# Swapping side chains on a minibinder for a Gemmatimonadota lipoprotein

The starting design is an 87-residue minibinder built from strands and loops. It has no well-defined position on its target, a lipoprotein from unclassified Gemmatimonadota.

Target sequence: MRTTFALPATAALLLLAACTDHTASSIAGPRAPSEVALAANSNSNSGFAIHPNGFGQDSYAAWKAHEGLPDSRGNADMALYFQKMTTTETFAAGVAKVTGLEGQPLSALVGLSWEHRTDGWCGAGAPRWDVIVSDESGDRGVIFLGCAAAVHTPGSAANWIRDSYPAGTPIASLPATGFTADFNPSDALTISELLIVFDEGTDIPLNPGFVFLDNITINGHVFTGPGDNGSN

Starting design: ETVFVNEDDDFLNMRLKFNDDGTVTALSIFGLSPLTPTIIDDDTIDLTAKDFSIRVTFEDDGNITAEFFPAGETTPSETGRLTRRAR

The predicted pose of the binder on its target:
């Protein structure tokens, strides 16, 4: 049994409200990076949404302009930014929910990859894919796919690296960690959710507490900015 | 055994399983955590781990409200709703 929840963090909710600003003008400012990116796409959105799922102190995910790779669509070179600016034991994470595969057989998930910018962290557990699966009785499990164990190839630019799964074994053949003792990984599994999680903190040597991702790819479908998830 | 699920993905995608041996197991985006339950009152229990706790309030509809307490804190840092699952 793992007890790796790290929770010396005080009042993460207070920090979401307060750590964004101690002056009147920056109360609006600290909300702005995630809300600006999401608001620009949520009004034209066809169902792709990245909730500001920052949980706990100094941790969030957001699309950031001018931080990503150039693309042919003339977008502002967006990258998906993840931050955890606390120790690993602090209960906090950057999280992004990725939609499009819910209810499909796990065997339909044939490829997951991203490019990470080399100034960011690529650790054993962060950034990682969480592939949430359900068995035939509705019990859930998870497959954790960490950045460090991925296949690493050169990215689209010199300061980016592509991290890819499968890394040998097909994703559907990897063991899922069950939520209950009755979870059956040999049953036909379906995909319930797909998440990207960043929960390794600045206590880890050489971890700057953040990463930029781009060209997030799921079964060959590429995400380069807000509204790419099937919106066209 | 009884399972509660954070269906709205706003409480770490947490699942709580109340095991037949009286223990509780949490599964979340952080992995598995064993929890020790303590009855607080008729509709409220505390689920304690090494470095956090979750206060569970059972609602009239059979669902729960969960409050997350970092170690040593008396004010919850997060609140979420978990839905009862059949099995």
């Amino acid at each position: 049994m793992r007890t790796t929840f790290a929770l010396p963090a005080t009042a993460a909710l207070l920090l979401l409200a307060a750590c964004t600003d101690h002056t009147a003008s920056s109360i609006a400012g600290p909300r702005a990076p995630s809300e600006v990116a999401l608001a620009a796409n949520s009004n034209s959105n066809s169902g792709f949404a990245i909730h500001p799922n920052g949980f706990g102190q100094d941790s969030y995910a957001a699309w950031k302009a001018h931080e990503g790779l150039p693309d042919s669509r003339g977008n502002a070179d967006m990258a998906l930014y993840f931050q955890k600016m606390t120790t690993t034991e602090t209960f906090a994470a950057g999280v992004a929910k990725v939609t499009g595969l819910e209810g499909q057989p796990l065997s339909a998930l044939v490829g997951l990859s991203w490019e990470h910018r080399t100034d960011g962290w690529c650790g054993a557990g962060a950034p990682r894919w969480d592939v949430i699966v359900s068995d035939e009785s509705g019990d859930r499990g998870v497959i954790f796919l960490g950045c460090a164990a991925a296949v690493h190839t050169p990215g689209s630019a010199a300061n980016w690296i592509r991290d890819s799964y499968p890394a040998g074994t097909p994703i559907a053949s990897l063991p899922a960690t069950g939520f209950t003792a009755d979870f059956n990984p040999s049953d036909a599994l379906t995909i319930s959710e797909l998440l990207i999680v960043f929960d390794e903190g600045t206590d880890i040597p050489l971890n700057p507490g953040f990463v930029f991702l781009d060209n997030i790819t799921i079964n060959g479908h590429v995400f380069t900015g807000p509204g790419d998830n099937g919106s066209n | 055994e009884t399972v509660f699920v954070n269906e709205d993905d706003d409480f770490l995608n947490m699942r709580l399983k109340f095991n037949d041996d009286g223990t509780v197991t949490a599964l979340s985006i952080f992995g598995l955590s064993p929890l020790t339950p303590t009855i607080i009152d008729d509709d409220t229990i505390d689920l304690t781990a090494k470095d956090f706790s979750i206060r569970v309030t059972f609602e009239d509809d059979g669902n729960i409200t969960a409050e997350f307490f970092p170690a040593g804190e008396t004010t919850p840092s997060e609140t979420g709703r978990l839905t009862r699952r059949a099995r």

Every structure here is modelled, and every binding effect is predicted from those models rather than measured. Each candidate is made from, and compared with, the incumbent, the best design so far. Swaps always refer to the binder, and target residues are identified as such.

## Candidate 1

What happens with V3I, L27H and P70L, in strands 1, 3 and 8?

Result: Predicted affinity falls. These swaps enlarge a valine, make a greasy position polar and remove a proline's backbone constraint. Neither design docks reliably, so contacts cannot explain the decline.

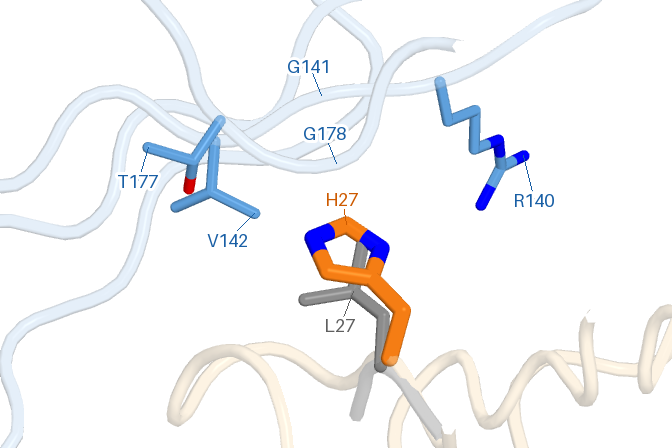
L27H near target R140, V142 and T177, with the old side chain gray, the new one orange and target residues blue. In every panel, a dashed line is a polar contact in that particular model; the text goes by what most predictions agree on, which may be fewer bonds.

## Candidate 2

How do strand swaps L27K and S33N fare with loop swap D51A?

Result: The candidate is predicted to bind worse. Adding lysine and removing aspartate makes the binder less negative, but its placement stays uncertain and no single swap can be blamed.

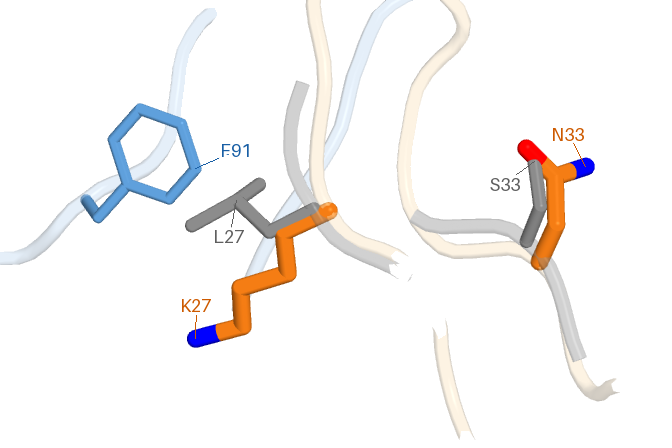
L27K and S33N with target F91, the old binder overlaid on the new pose.

## Candidate 3

What follows from I29V in a loop, with F68Y and E78A in strands 8 and 9?

Result: The combination is computed to be unfavorable. It trims a hydrophobic side chain, adds a hydroxyl and removes an acid, without producing a dependable interface to interpret.

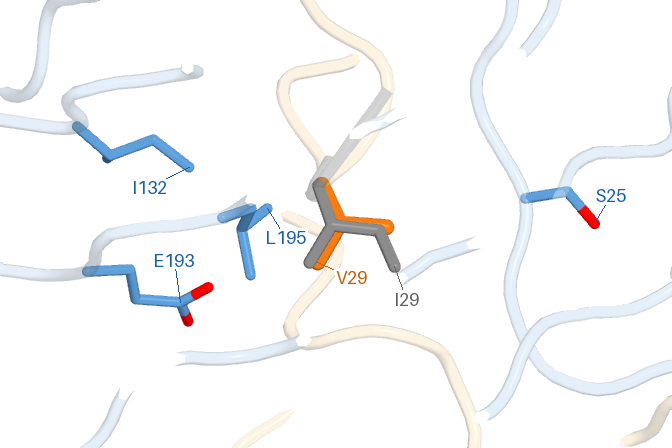
I29V with target S25, I132, E193 and L195.

## Candidate 4

What does V5L do in strand 1?

Result: Predicted affinity is essentially unchanged, and the starting design remains the incumbent. The original valine has no defined contacts, and the longer leucine finds no consistent partner on the target.

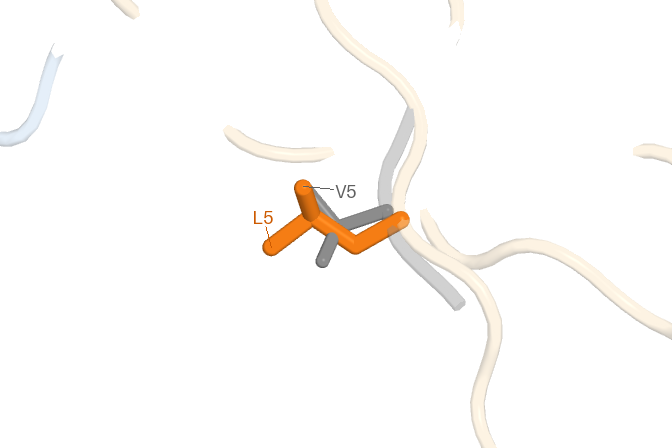
V5L, with no target residue close enough to draw.

## Candidate 5

How does the binder respond to strand swaps K17R and S33D plus loop swap I29R?

Result: It is predicted to bind worse. Positions 29 and 33 acquire charges, which are generally costly to bury, but with docking unresolved the cause is unknown.

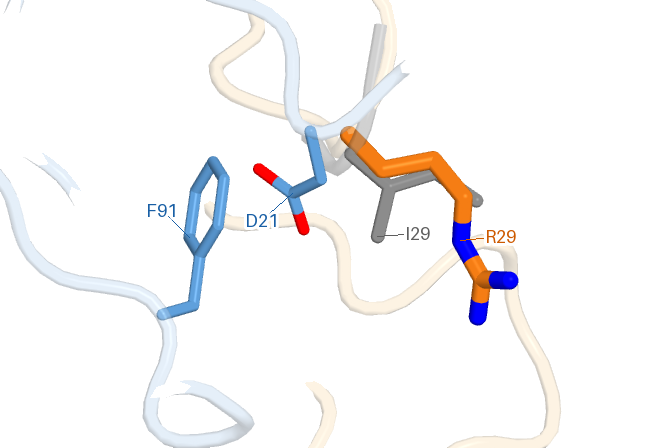
I29R with target D21 and F91.

## Candidate 6

What comes of R15P in strand 2, together with F30Q and K50R in loops?

Result: Predicted affinity drops. Proline could disturb the strand, and glutamine gives up an aromatic surface. Both are conjectures, since neither design has a trustworthy pose.

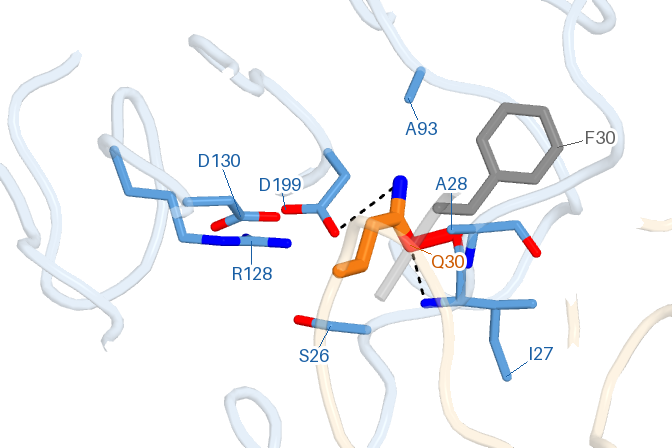
F30Q with target residues including A93, R128, D130 and D199.

## Candidate 7

What is the effect of loop swaps I29L and A71G with L32N in strand 4?

Result: Together they are computed to be unfavorable. Asparagine replaces a hydrophobic side chain and glycine adds flexibility, but no reliable contacts show which change matters.

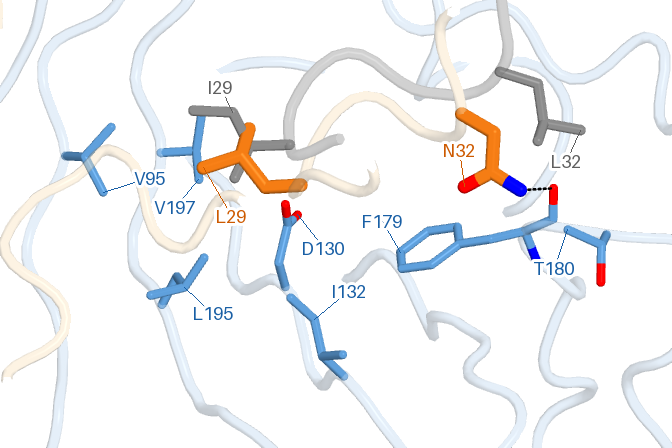
I29L and L32N with target residues including I132, F179, L195 and V197.

## Candidate 8

What does R87I do at the binder's C-terminus?

Result: The candidate is predicted to bind about as well as the incumbent. Exchanging a charged side chain for a greasy one at the tail leaves the placement unresolved.

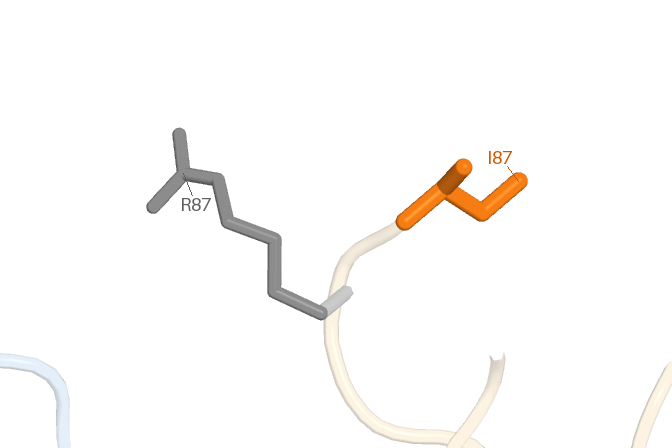
R87I, with no target residue within drawing range.

## Candidate 9

How does R85Q fare in strand 9?

Result: The swap is computed to be roughly neutral. The arginine has no assignable partner, and the uncharged glutamine only grazes target G138, probably too lightly to matter.

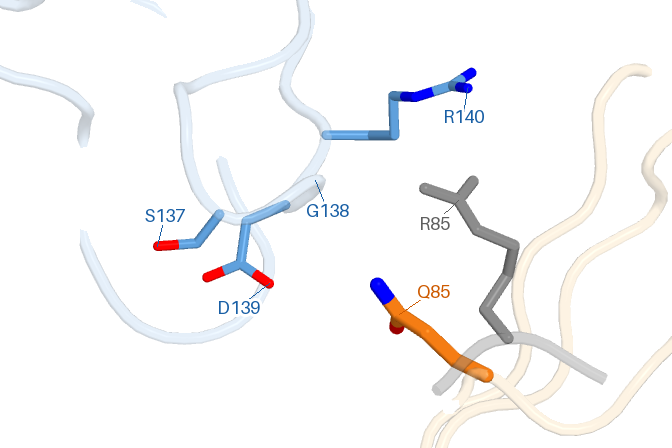
R85Q beside target S137, G138, D139 and R140.

## Candidate 10

What happens with L27M in strand 3?

Result: Predicted affinity stays about level, so the starting design is kept. While the leucine has no settled position, the flexible methionine rests against target R140, G141, V142 and F179. Visible packing does not by itself mean a better design.

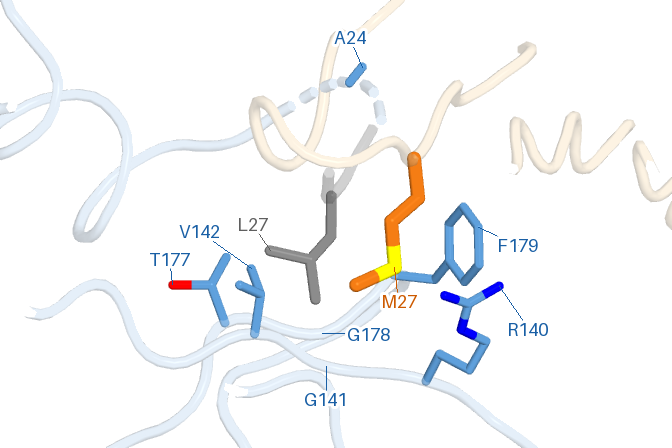
L27M with target residues including R140, G141, V142 and F179.

## Candidate 11

What does the loop swap I29Y do?

Result: Predicted affinity falls. Position 29 may tolerate a bulky, polar-tipped ring poorly, although no dependable contacts before or after support that inference.

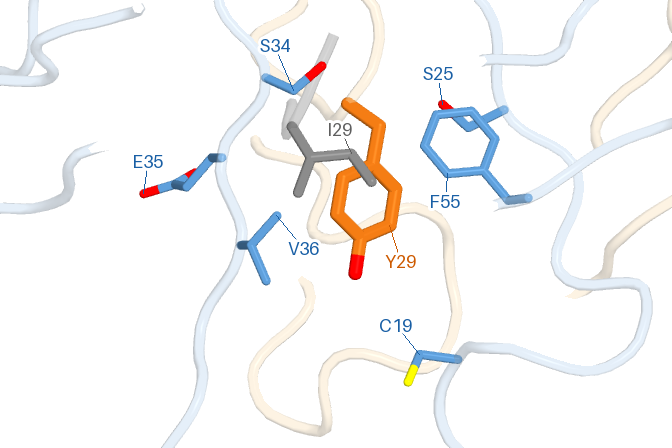
I29Y with target residues including S34, E35, V36 and F55.

## Candidate 12

How does strand 3 take S28F?

Result: The swap is computed to be unfavorable. A large ring in place of a small serine might crowd its neighbors, but the docking is too uncertain to tell.

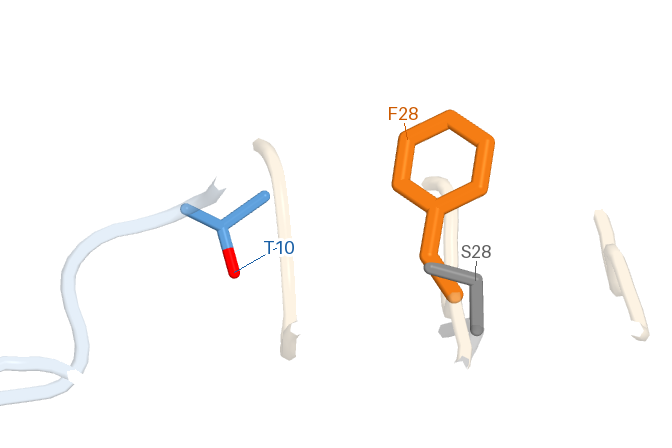
S28F with target T10.

## Candidate 13

What comes of loop swaps E7I and L12A with A26L in strand 3?

Result: Predicted affinity hardly moves. Hydrophobic bulk is added at positions 7 and 26 and removed at 12, and the binder still finds no definite seat.

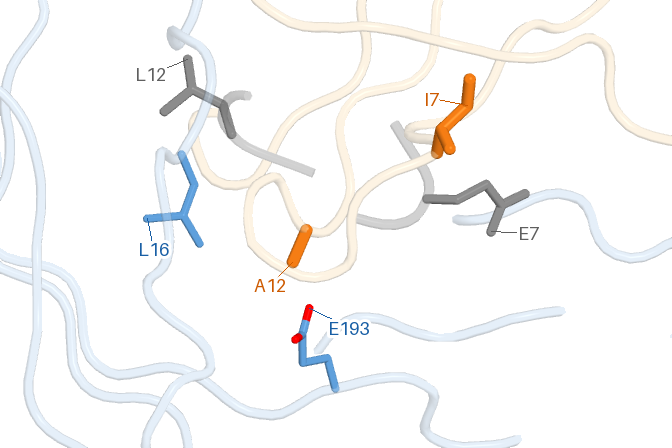
L12A and E7I with target L16 and E193.

## Candidate 14

What follows from loop swaps D9Y and D51S with E78A in strand 9?

Result: The candidate is predicted to bind much like the starting design, which remains the incumbent. The three acids have no defined contacts beforehand. Binder Y9 now hydrogen-bonds to target N53 and lies against target V95, K97 and L195. Binder S51 meets target E89, while binder A78 makes no lasting contact. Gains and losses may cancel, but the swaps cannot be separated.

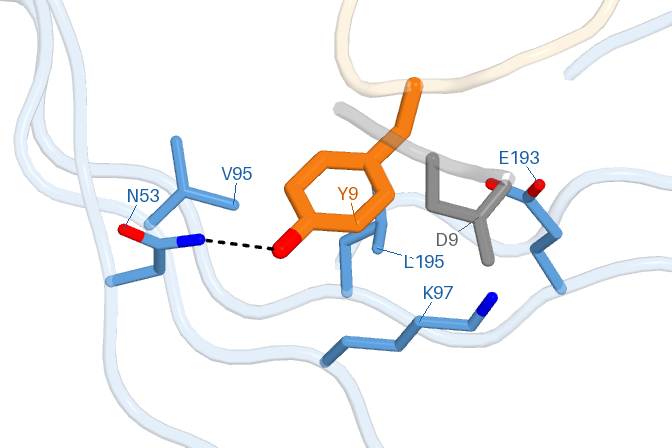
D9Y with target N53, V95, K97, E193 and L195.

## Candidate 15

What does the loop swap E73L do?

Result: Predicted affinity rises sharply, and this candidate becomes the incumbent. The binder now has a defined pose, yet its L73 makes no persistent contact with the target, so direct contacts do not explain the gain. Replacing the acid may act indirectly, through loop shape or charge. E73L is carried forward.

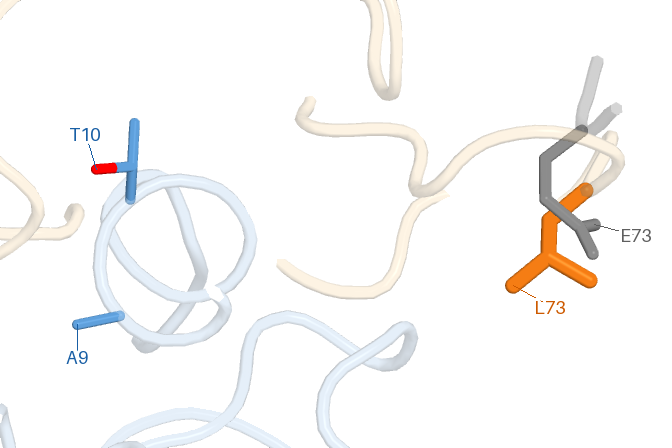
E73L with target A9 and T10.

## Candidate 16

How does the loop swap F30M fare?

Result: The candidate is predicted to bind far worse, and the incumbent stays. Binder F30 sits against target F91 and D199, whereas with methionine the whole binder loses its defined placement. Both side chains are hydrophobic, which suggests that the flat, rigid ring matters beside target F91.

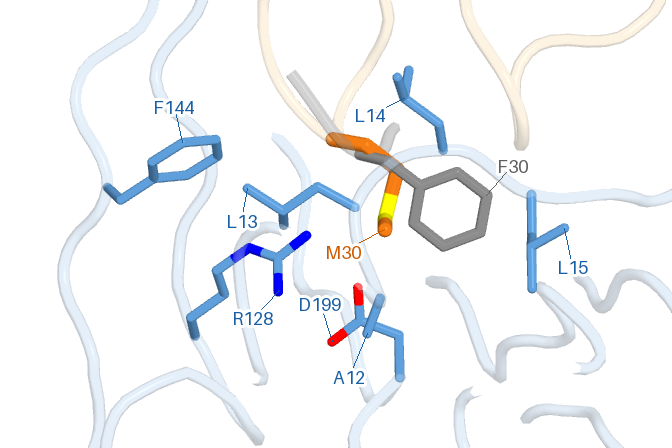
F30M overlaid on the earlier design's pose, with target residues including R128, F144 and D199.

## Candidate 17

What happens with the loop swaps N6D, L12F and N13F?

Result: Predicted affinity rises, and all three swaps enter the new incumbent. Position 6 has no regular target partner before or after. Binder F12 keeps the leucine's contact with target F55. Binder N13 only brushes target F55, K97, E193 and L195, whereas its replacement, F13, packs against target F55, V95, K97 and L195.

A ring plausibly suits this largely hydrophobic patch better than a polar amide does, though no swap is tested alone. The pose also shifts. Binder I29 gains packing with target V197, binder D9 loses packing with target K97, and binder K17 and L27 part from target F179.

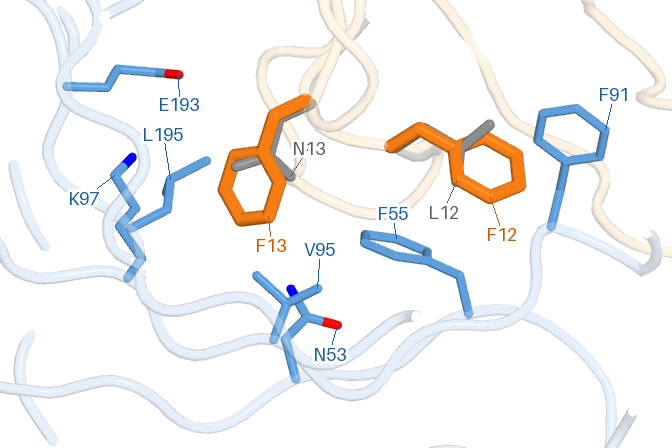
N13F and L12F with target residues including F55, V95, K97 and L195.

## Candidate 18

What is the effect of the loop swap F30L?

Result: It is computed to be unfavorable, so phenylalanine stays. Leucine keeps the contact with target F91 but loses the one with target D199. The binder shifts, bringing its R15, K17 and L27 against target F179, which evidently does not compensate. As with methionine, a nonaromatic side chain seems an incomplete substitute for the ring.

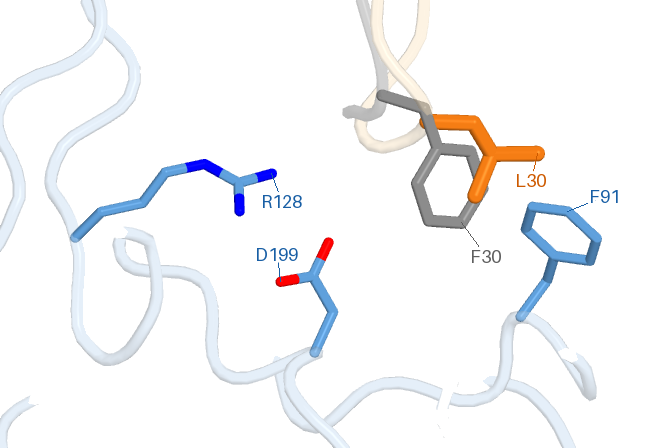
F30L with target F91, R128 and D199.

## What this target wants from a binder

The best design is candidate 17, which carries N6D, L12F, N13F and E73L. It is predicted to bind far better than the starting design, with a confidently modelled interface.

Final design: ETVFVDEDDDFFFMRLKFNDDGTVTALSIFGLSPLTPTIIDDDTIDLTAKDFSIRVTFEDDGNITAEFFPAGLTTPSETGRLTRRAR

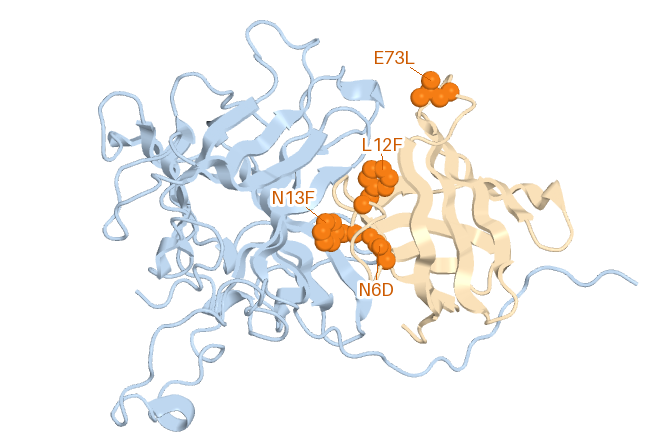
The whole final complex, with the target pale blue, the binder pale orange and side chains that differ from the start as orange spheres.

The predictions favor aromatic packing at two target patches. Around target F55, V95, K97 and L195, they favor phenylalanines at binder positions 12 and 13, introduced together with N6D. At target F91, they favor phenylalanine at position 30, the best-supported side-chain preference at the interface. Binder D51, F52 and F68 also gather around that target ring.

Other modelled contacts are less well tested. Aliphatic binder residues L27, I29 and L32 meet target R140, V197 and G178, respectively, and binder P70 meets target T90. The backbones of binder D9 and I29 hydrogen-bond to target N53 and R128, respectively. Acids have roles too: binder D9 forms a salt bridge with target K97, and binder E78 lies against target F55 and hydrogen-bonds to the backbone of target G56. Possible repulsions remain between binder D9 and target E193, and between binder R15 and target R140.

Overall, the predictions favor keeping the rings at positions 12, 13 and 30, with leucine over glutamate at 73 despite its lack of a steady partner. They argue against methionine or leucine at 30 and, at least in the starting design, against phenylalanine at 28 or tyrosine at 29.